# Nanobody against VapC ribonuclease: variant notes

The target is Ribonuclease VapC from an unclassified Candidatus Bathyarchaeota archaeon; VapC proteins are best known as the toxin half of VapBC toxin-antitoxin pairs. The binder is a nanobody of 113 residues, numbered here sequentially along the chain. Every structure and every outcome on this page comes from computation, not from a measurement.

Target sequence: MNQQTMILDSNVLIKLIVNEPNSEKARRRIREVIEENFSLYTIDIALAESLNALWKHVKLHRDLQKREAESAAKDLKELYDSLNVITTRELLDEAVETALTWDITVYDSLYVAAAKKLRATLYTADQKLYNVSKKIVSSELLT

Starting binder sequence: DVQLQASGGGSVQAGGSLRLSCVASQNGAFRHRAGWYRQVPGSQRERVALIALLIGIYAGSVEGRFTISRDNAKNSIYLQMNNLKPEDSAVYYCRAQKDVAYWGQGTQVTVSS

Modelled complex:
């Protein structure tokens, strides 16, 4: 099998929908991996995490209006539906072991566990997650 | 076993527009990678447009003139072709891919000068 696999975290997903720092770089990198015929995955909690990021844009950052966030949420659903998704339930044993071994949250360890299971590269915009994950799985940081 | 039905081809004068449609027999067929390809007799089939992760990717020769779109509720993809040129004349095929690729039967586009 010549196909490569990439796991996208929620921070990457939101950058594809809402204009944030490095959104253009994220879109360019995702365009490249699409052209290279990568298999693209995320985990089930990424949708909820991305929706919460939209809520922060409205309530904390105050750079989106309610109608804009509702439109972005529809785009996030379509984006999520266009990805392959691994569930928390499928990742449970690996995620718990990883979180306890590497002293990271279960939320973060689910992304690492997915990358392990699929022998995939984890693509993240989170420097803290990247610093741990690069010791465990192939990892790429959006900079 | 996914079946794709392409339609919307025809004859048009240079500078004109056409909209191609492709409907899939199974829900979710266009969820991942979906695209339009074209072929002139005696040549290899070339990718014209691809949509994945809400990103449209286009061959250089059609960028700015063609737009791919997807409507998951109708289980369909479309290709809006504006400012058509004689060199756009070809049979256009839709494609859906997750693990295996499925192709439509093709629809002829003919652009006269």
């Amino acid at each position: 099998m010549n196909q490569q696999t990439m796991i996208l975290d929620s921070n990457v997903l939101i950058k594809l929908i809402v204009n944030e720092p490095n959104s253009e770089k994220a879109r360019r990198r995702i365009r490249e991996v699409i052209e290279e015929n990568f298999s693209l995955y995320t985990i089930d909690i990424a949708l909820a995490e991305s929706l919460n990021a939209l809520w922060k844009h409205v309530k904390l950052h105050r750079d989106l209006q309610k109608r804009e966030a509702e439109s972005a949420a529809k785009d996030l659903k379509e984006l999520y539906d266009s990805l392959n998704v691994i569930t928390t339930r499928e990742l449970l044993d690996e995620a718990v072991e990883t979180a306890l071994t590497w002293d990271i949250t279960v939320y973060d360890s689910l992304y690492v566990a997915a990358a392990k299971k699929l022998r995939a590269t984890l693509y993240t915009a989170d420097q803290k997650l990247y610093n741990v994950s690069k010791k465990i799985v192939s990892s790429e940081l959006l900079t | 076993d996914v079946q794709l039905q392409a339609s919307g081809g025809g004859s048009v004068q240079a500078g004109g527009s056409l909209r191609l449609s492709c409907v899939a027999s199974q829900n979710g067929a266009f969820r991942h990678r979906a695209g339009w390809y074209r072929q002139v007799p005696g040549s290899q089939r070339e990718r014209v447009a691809l949509i994945a992760l809400l990103i449209g990717i286009y061959a250089g020769s059609v960028e700015g003139r063609f737009t791919i779109s997807r409507d998951n509720a109708k289980n369909s993809i479309y290709l809006q072709m504006n400012n058509l040129k004689p060199e756009d004349s070809a049979v256009y095929y839709c494609r859906a891919q997750k693990d295996v690729a499925y192709w439509g039967q093709g629809t002829q586009v003919t652009v006269s000068s």

In its modelled pose, the starting design sits on a mostly helical face of VapC, using CDR1, CDR2 and one framework residue. From CDR1, binder Arg31 rests on target Asp81, His32 on target Leu83, and the Arg33 side chain hydrogen-bonds to the backbone of target Ile34 and Phe38 while packing against Ile34 and Asn37. CDR2 supplies a greasy strip. Ala52 and Leu53 lie on Ile34, with Leu53 also reaching Leu40, Leu79, Ser82 and Leu83. Leu54 covers Asp75, Glu78 and Leu79, Ile55 meets Ile30 and Ile34, and Ile57 lies over Arg31, Ile34 and Glu35. Framework Arg70 forms a salt bridge with target Glu78. None of the main contacts comes from CDR3.

Each variant below is made from the parent sequence, meaning the best design so far, and is compared with it.

**Variant 1: R31N, H32F, G56A.** The binding of this variant to the target is predicted to outperform that of the parent sequence, so all three mutations carry forward. In CDR1, Arg31 packs on target Asp81, while Asn31 only grazes Asp81 and Ser82. His32 touches Leu83 alone; Phe32 covers Ser82, Leu83 and Asn84. In CDR2, residue 56 brushes target Arg31 before and after. The broader contact of the larger, more hydrophobic Phe32 is a plausible source of the gain, but the three mutations are not separated.

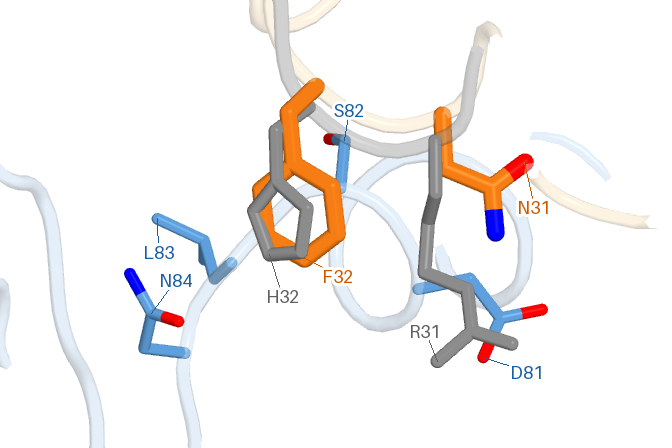
Close-up of R31N and H32F beside target residues Asp81, Ser82, Leu83 and Asn84, with the old side chains in gray, the new ones in orange and the target in blue. Only one of the repeated predictions is pictured each time, with dashes for its possible hydrogen bonds; a bond that most other predictions lack is treated as absent in the text.

**Variant 2: F32P, L54A, A56G.** With these mutations, the binder is expected to bind far less tightly, and the parent sequence stays as it is. In the parent, Phe32 packs on target Ser82, Leu83 and Asn84, Leu54 in CDR2 packs on Asp75 and Glu78, and Ala56 lightly touches Arg31. The model offers no trustworthy placement for the variant, so its new contacts cannot be read. Proline and alanine are both smaller than the residues they replace, which probably costs packing at two places at once.

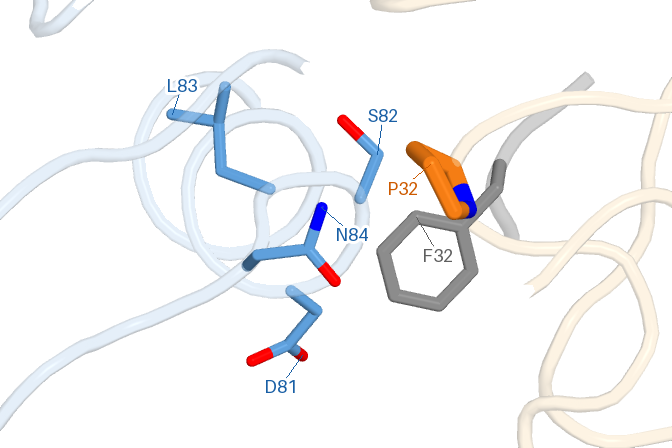
Close-up of F32P beside target residues Asp81, Ser82, Leu83 and Asn84.

**Variant 3: F32H, I57V.** Predicted binding to the target with F32H and I57V. Direction: downward. The parent sequence is kept. His32 still packs on target Ser82 and Leu83 and its side chain gains a hydrogen bond to the Ser82 backbone, but contact with Asn84 goes. At the far end of CDR2, Ile57 covers Arg31, Ile34 and Glu35, whereas Val57 keeps only Glu35. Binder Arg33 picks up packing on Ile34. The shorter valine likely gives away useful surface, and the new hydrogen bond does not appear to make up for the combined losses.

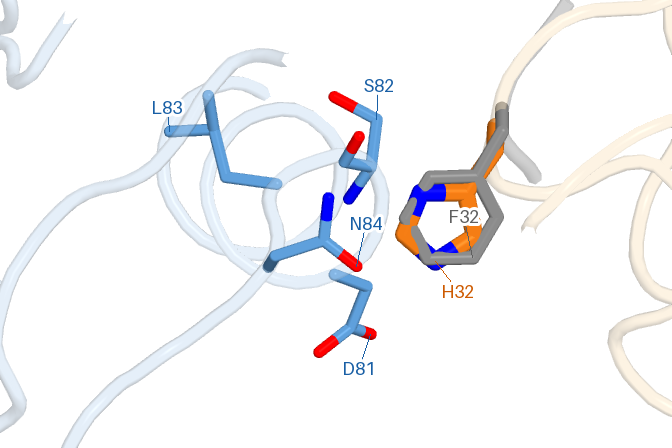
Close-up of F32H beside target residues Asp81, Ser82, Leu83 and Asn84.

**Variant 4: A29V, I57E, K98R.** As for A29V, I57E and K98R, the binder is predicted to end up binding far worse, and none of the three is carried forward. Ala29 in CDR1 has no lasting contact with the target, and Lys98 in CDR3 merely skims target Asn84. Ile57 is the substantial contact, lying on Arg31, Ile34 and Glu35. The variant's pose is too uncertain to show what replaces it. One likely problem is that Glu57 would bring a negative charge close to target Glu35, although Arg31 is also nearby.

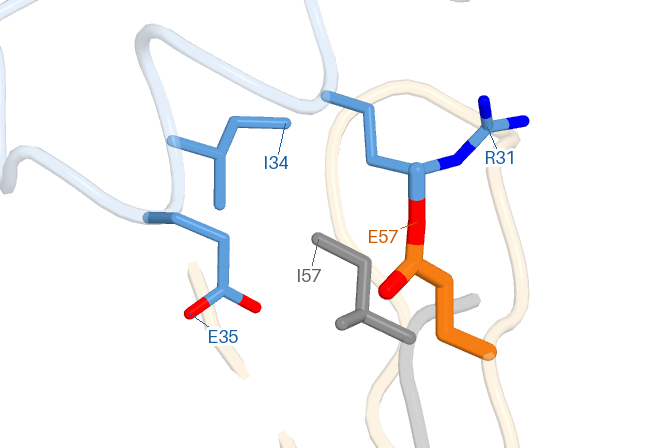
Close-up of I57E beside target residues Arg31, Ile34 and Glu35.

**Variant 5: R33F, I57Y.** Basically, R33F and I57Y together are predicted to push binding sharply downward, so the parent sequence stands. Arg33 in CDR1 hydrogen-bonds through its side chain to the backbone of target Ile34 and Phe38 and packs on Asn37; Ile57 packs on Arg31, Ile34 and Glu35. No reliable pose emerges for the variant. Phenylalanine has no polar group with which to replace the arginine's hydrogen bonds, a probable part of the loss, though I57Y may contribute too.

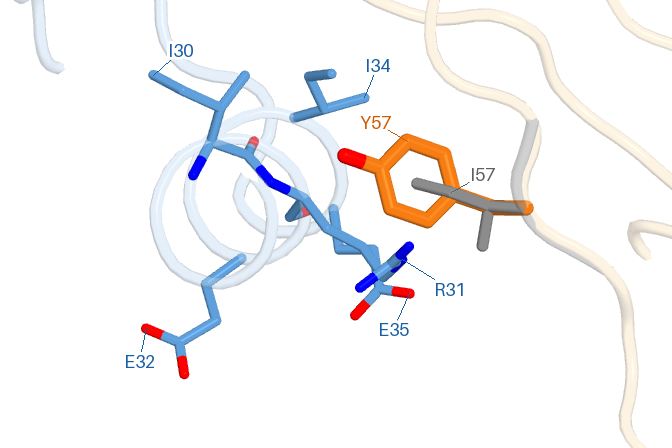
Close-up of I57Y, with the variant laid onto the earlier design's pose, beside target residues Ile30, Arg31, Ile34 and Glu35.

**Variant 6: F32Y, I57N, K98S.** This variant's binding to the target is predicted to underperform the parent sequence by a wide margin, and the parent remains in place. Phe32 sits on target Ser82, Leu83 and Asn84, Ile57 on Arg31, Ile34 and Glu35, and Lys98 just reaches Asn84. Where the new residues go is unclear from the model. Tyr32 keeps an aromatic ring, so the more obvious suspect is Asn57, which swaps a hydrophobic side chain for a polar one; the variant cannot confirm that.

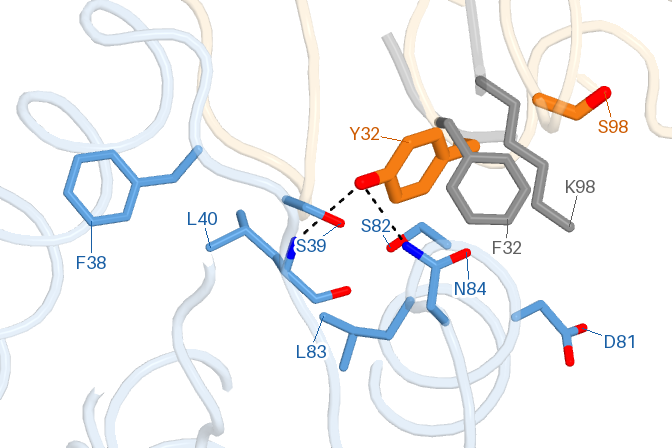
Close-up of F32Y and K98S beside target residues Leu40, Asp81, Ser82, Leu83 and Asn84.

**Variant 7: R33K, L54Y, I55T.** With this trio, the binder is expected to bind far less tightly, and the parent sequence is unchanged. The parent's Arg33 holds the backbone of target Ile34 and Phe38 and packs on Asn37, Leu54 packs on Asp75 and Glu78, and Ile55 packs on Ile30 and Ile34. The variant has no dependable pose. Lys33 preserves the positive charge, so charge loss at that position cannot be the reason. Thr55 is smaller and more polar than isoleucine, which probably suits the hydrophobic Ile30 and Ile34 less well.

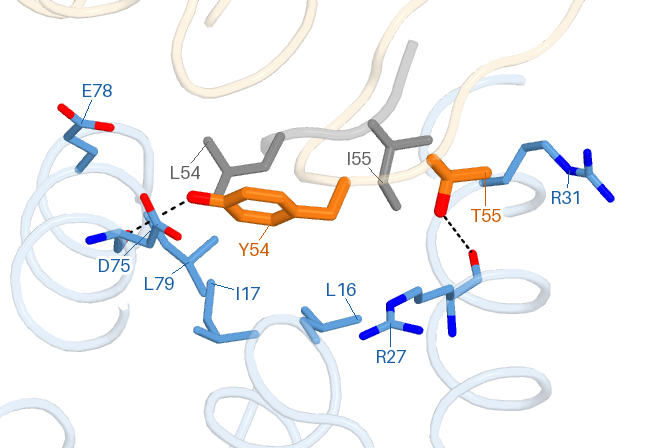
Close-up of L54Y and I55T beside target residues Leu16, Ile17, Arg27, Arg31, Asp75, Glu78 and Leu79.

**Variant 8: L54F, A56Q, K98N.** Predicted binding to the target with L54F, A56Q and K98N. Direction: steeply downward. The parent sequence continues. Leu54 packs on target Asp75 and Glu78, while Ala56 and Lys98 make only slight contact, with Arg31 and Asn84 respectively. The model does not settle on a placement for the replacements. Phe54 is still hydrophobic but bulkier than leucine, so there may be too little room for it; Gln56 is also larger than what it replaces, and the two effects are not separated.

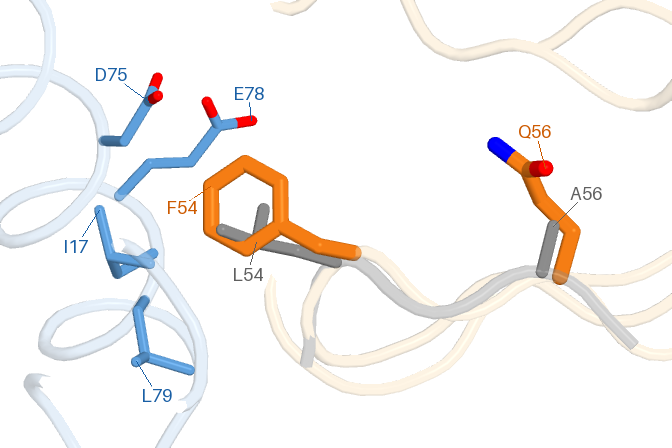
Close-up of L54F and A56Q beside target residues Ile17, Asp75, Glu78 and Leu79.

**Variant 9: R33S, L50V.** As for R33S and L50V, the binder is predicted to end up binding far worse, and neither mutation is kept. Arg33 makes side-chain hydrogen bonds to the backbone of target Ile34 and Phe38 and packs on Asn37. Leu50, at the start of CDR2, has only a marginal contact with Ile34. The variant's own contacts are unknown for want of a credible pose. Serine is polar but much shorter than arginine, so it probably cannot span the same contacts.

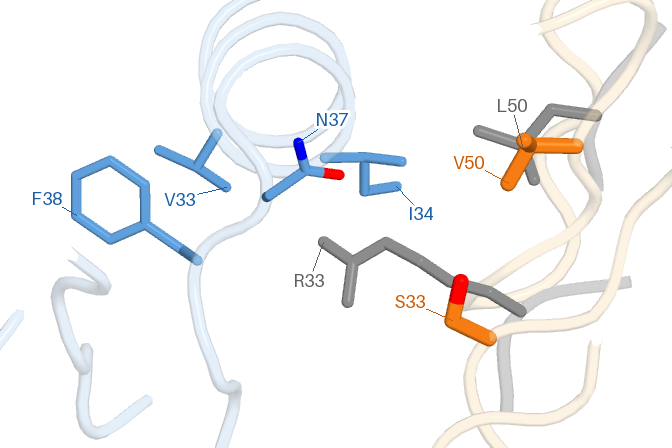
Close-up of R33S and L50V beside target residues Val33, Ile34, Asn37 and Phe38.

**Variant 10: I57V, K98S.** Basically, I57V with K98S is predicted to push binding far downward, leaving the parent sequence as it was. Here the contacts can be read. Ile57 covers target Arg31, Ile34 and Glu35, while Val57 retains only Glu35. Lys98 grazes Asn84, and Ser98 has no lasting target contact. Leu53 meanwhile gains packing on Ser82. The smaller valine fits a loss of binding, but these modest changes do not account for the size of the drop.

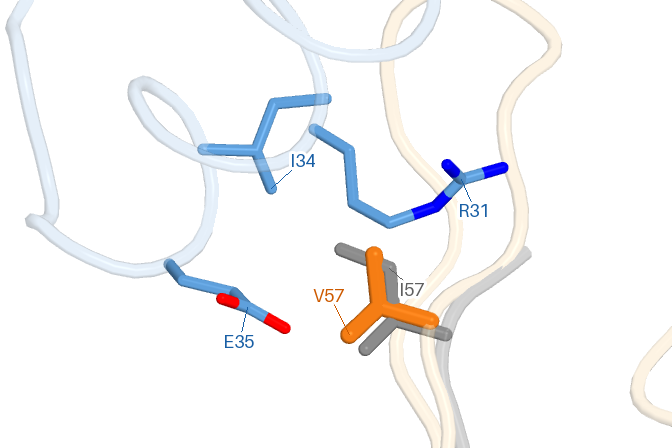
Close-up of I57V beside target residues Arg31, Ile34 and Glu35.

**Variant 11: L50A, I57M.** This variant's binding to the target is predicted to fall far short of the parent sequence, which stays in use. Met57 keeps target Arg31 and Ile34 but drops Glu35, and Ala50 loses the faint touch of Leu50 on Ile34. Changes spread further: Arg33 loses its hydrogen bond to the Ile34 backbone and its packing on Asn37, and Ile55 loses Ile34. Framework Arg47 gains a salt bridge with Glu35. That new charge pair seemingly does not compensate for the contacts lost around Ile34.

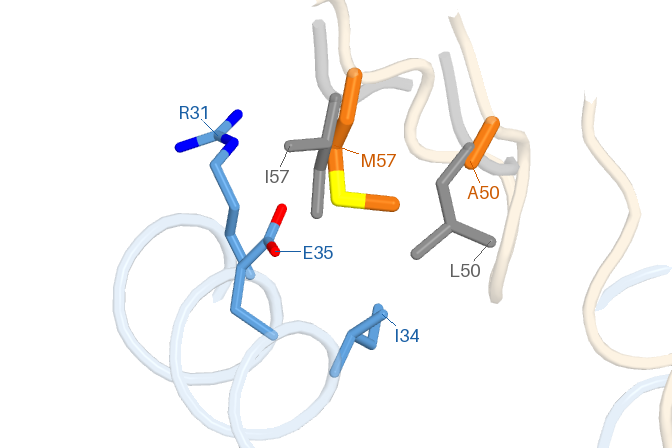
Close-up of L50A and I57M beside target residues Arg31, Ile34 and Glu35.

**Variant 12: F32H, I57R, K98T.** With these three mutations, the binder is expected to bind far less tightly, and the parent sequence is retained. Phe32 packs on target Ser82, Leu83 and Asn84, Ile57 on Arg31, Ile34 and Glu35, and Lys98 has a passing contact with Asn84. The new arrangement is not resolved with any confidence. Arg57 would place a positive charge near target Arg31, a possible cost, even though Glu35 offers an opposite charge.

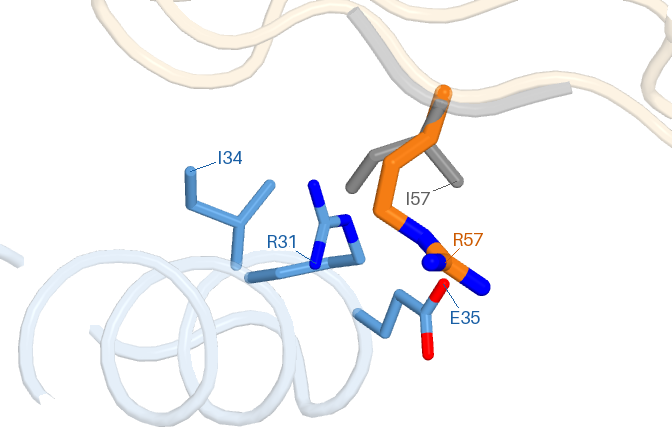
Close-up of I57R, with the variant laid onto the earlier design's pose, beside target residues Arg31, Ile34 and Glu35.

**Variant 13: L53E, L54V.** Predicted binding to the target with L53E and L54V. Direction: strongly downward. The parent sequence holds. Leu53, in the middle of CDR2, packs on target Ile30, Leu40, Leu79 and Leu83, and its neighbor Leu54 packs on Asp75 and Glu78. The variant's pose cannot be trusted. A charged glutamate is a poor match for the four hydrophobic residues around position 53, which probably matters here, though L54V is not ruled out.

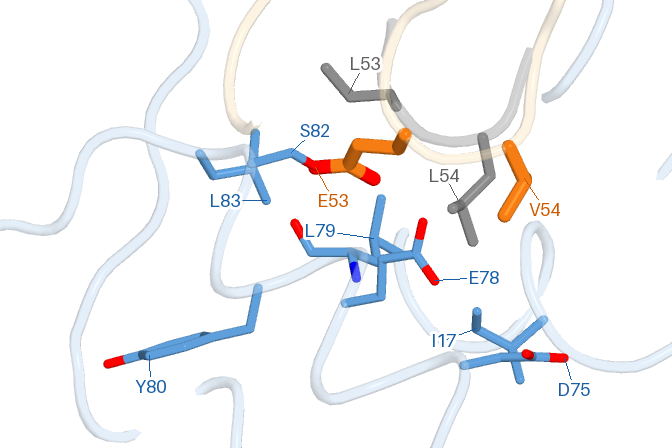
Close-up of L53E and L54V, with the variant laid onto the earlier design's pose, beside target residues Asp75, Glu78, Leu79, Ser82 and Leu83.

**Variant 14: A52Y, I55M.** As for A52Y and I55M, the binder is predicted to end up binding better, and both mutations join the parent sequence. Ala52 packs only on target Ile34. Tyr52 packs on Ile34, Leu40 and Ser82, and its side chain hydrogen-bonds to the Ser82 backbone. Met55 keeps Ile30, gives up Ile34 and adds Arg27 and Arg31. Asn31 gains a hydrogen bond to Ser82 through its own backbone, and Leu53 gains packing on Ser82. The large, aromatic Tyr52, with a polar hydroxyl, likely helps, but I55M shares any credit.

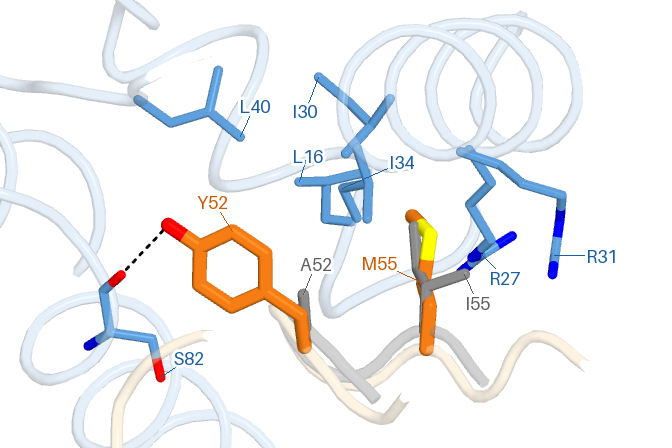
Close-up of A52Y and I55M beside target residues Arg27, Ile30, Arg31, Ile34, Leu40 and Ser82.

**Variant 15: F32S, R33M, M55S.** Basically, this combination is predicted to push binding far downward, so the parent sequence is not altered. Phe32 packs on target Ser82, Leu83 and Asn84; Arg33 hydrogen-bonds to the backbone of Ile34 and Phe38 and packs on Asn37; Met55 packs on Arg27, Ile30 and Arg31. The model gives no firm position for the new side chains. Serine is far smaller than either phenylalanine or methionine, so packing probably suffers at both ends, while R33M also removes a charged, hydrogen-bonding side chain.

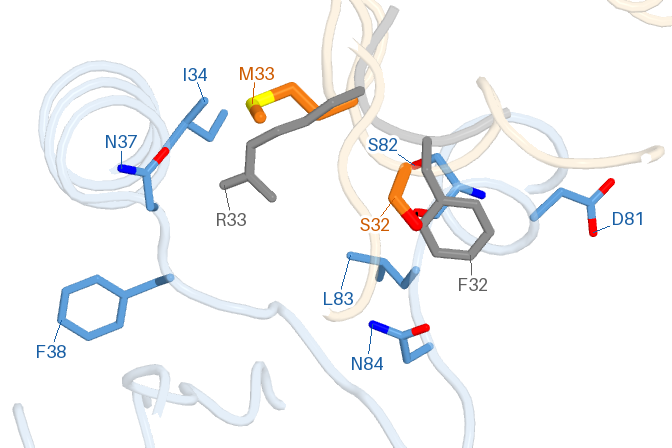
Close-up of F32S and R33M beside target residues Ile34, Asn37, Phe38, Ser82, Leu83 and Asn84.

**Variant 16: N31S, R33I, M55V.** This variant's binding to the target is predicted to underperform the parent sequence badly, and the parent is kept. Asn31 hydrogen-bonds to target Ser82 through its backbone, so N31S need not remove that bond directly. Arg33 hydrogen-bonds to the backbone of Ile34 and Phe38, and Met55 packs on Arg27, Ile30 and Arg31. With the variant's placement uncertain, the likeliest reason is that Ile33 cannot form the arginine's side-chain hydrogen bonds.

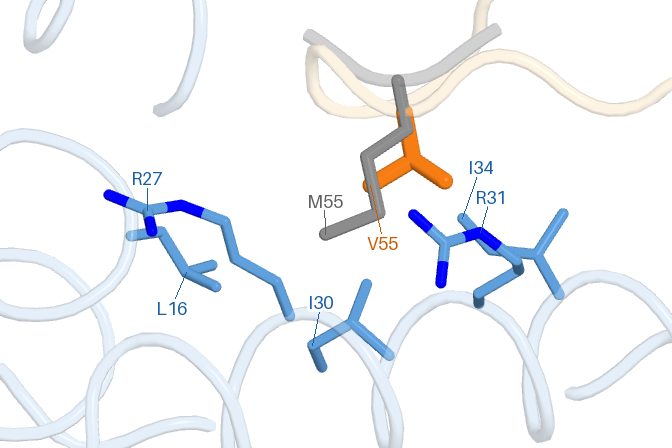
Close-up of M55V beside target residues Leu16, Arg27, Ile30, Arg31 and Ile34.

**Variant 17: Y52F, L53N, L54I.** With these CDR2 mutations, the binder is expected to bind far less tightly, and the parent sequence again stays. Tyr52 packs on target Ile34, Leu40 and Ser82 and hydrogen-bonds to the Ser82 backbone. Leu53 packs on Ile34, Leu40, Leu79, Ser82 and Leu83, and Leu54 on Asp75, Glu78 and Leu79. No convincing pose is available for the variant. Polar Asn53 is probably ill-suited to its largely hydrophobic surroundings; the effects of Y52F and L54I cannot be told apart from it.

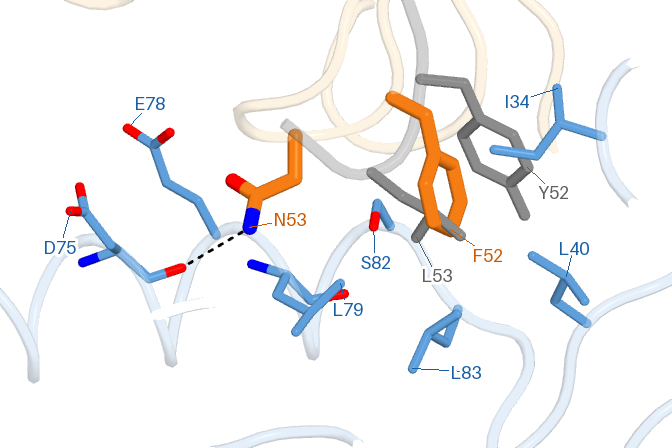
Close-up of Y52F and L53N beside target residues Ile34, Leu40, Leu79, Ser82 and Leu83.

The best design overall is therefore the one from variant 14. It differs from the start by R31N, H32F, A52Y, I55M and G56A, and it is predicted to bind better than the starting design. Its modelled interface carries moderate confidence.

Final binder sequence: DVQLQASGGGSVQAGGSLRLSCVASQNGAFNFRAGWYRQVPGSQRERVALIYLLMAIYAGSVEGRFTISRDNAKNSIYLQMNNLKPEDSAVYYCRAQKDVAYWGQGTQVTVSS

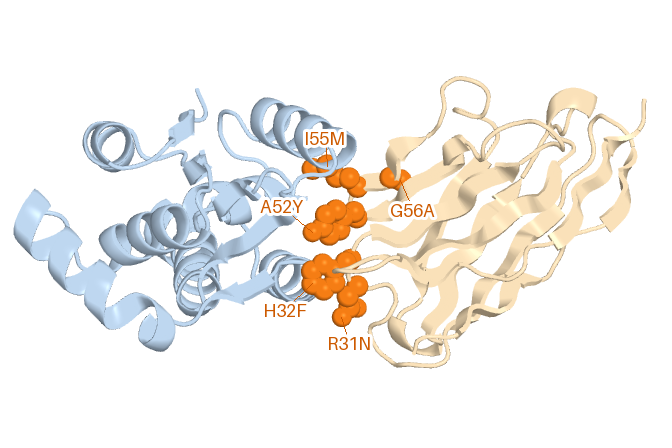
The whole final complex, with the target in pale blue, the binder in pale orange and the side chains that differ from the start shown as orange spheres.

**What this target wants from a binder.** The predictions favor a hydrophobic CDR2 strip flanked by a few well-placed polar contacts. Every variant changes at least two positions, so each lesson below is a tendency, not an isolated effect.

In CDR1, position 32 favors a large aromatic side chain over target Ser82, Leu83 and Asn84. Phenylalanine arrives with a predicted gain, while histidine, proline, serine and tyrosine all appear in weaker combinations; tyrosine's case is the least clear. Position 33 favors arginine, whose side chain reaches the backbone of target Ile34 and Phe38. Lysine, serine, phenylalanine, methionine and isoleucine all coincide with large predicted losses, so positive charge alone does not seem sufficient. Asn31 contributes through its backbone, which leaves the need for its side chain open.

In CDR2, position 52 favors tyrosine, which combines packing on Ile34 and Leu40 with a hydrogen bond to the Ser82 backbone. Position 53 favors leucine among target Ile34, Leu40, Leu79 and Leu83; glutamate and asparagine there are best avoided. Leucine also looks preferred at position 54, since smaller, bulkier and reshaped hydrophobic replacements all sit in failing combinations. Position 55 accepts isoleucine or, in the best design, methionine, while threonine, serine and valine fare poorly in company. Position 57 favors isoleucine over Arg31, Ile34 and Glu35: valine accompanies losses twice, and charged, polar, aromatic and longer flexible side chains do no better.

Two points stay open. Lys98 touches the target only slightly, yet every variant that replaces it is predicted to bind far worse, always alongside other mutations, so keeping it is the cautious choice. Framework Arg70, paired with target Glu78, is never varied; the opposite charges make it sensible to keep, but its importance is untested here.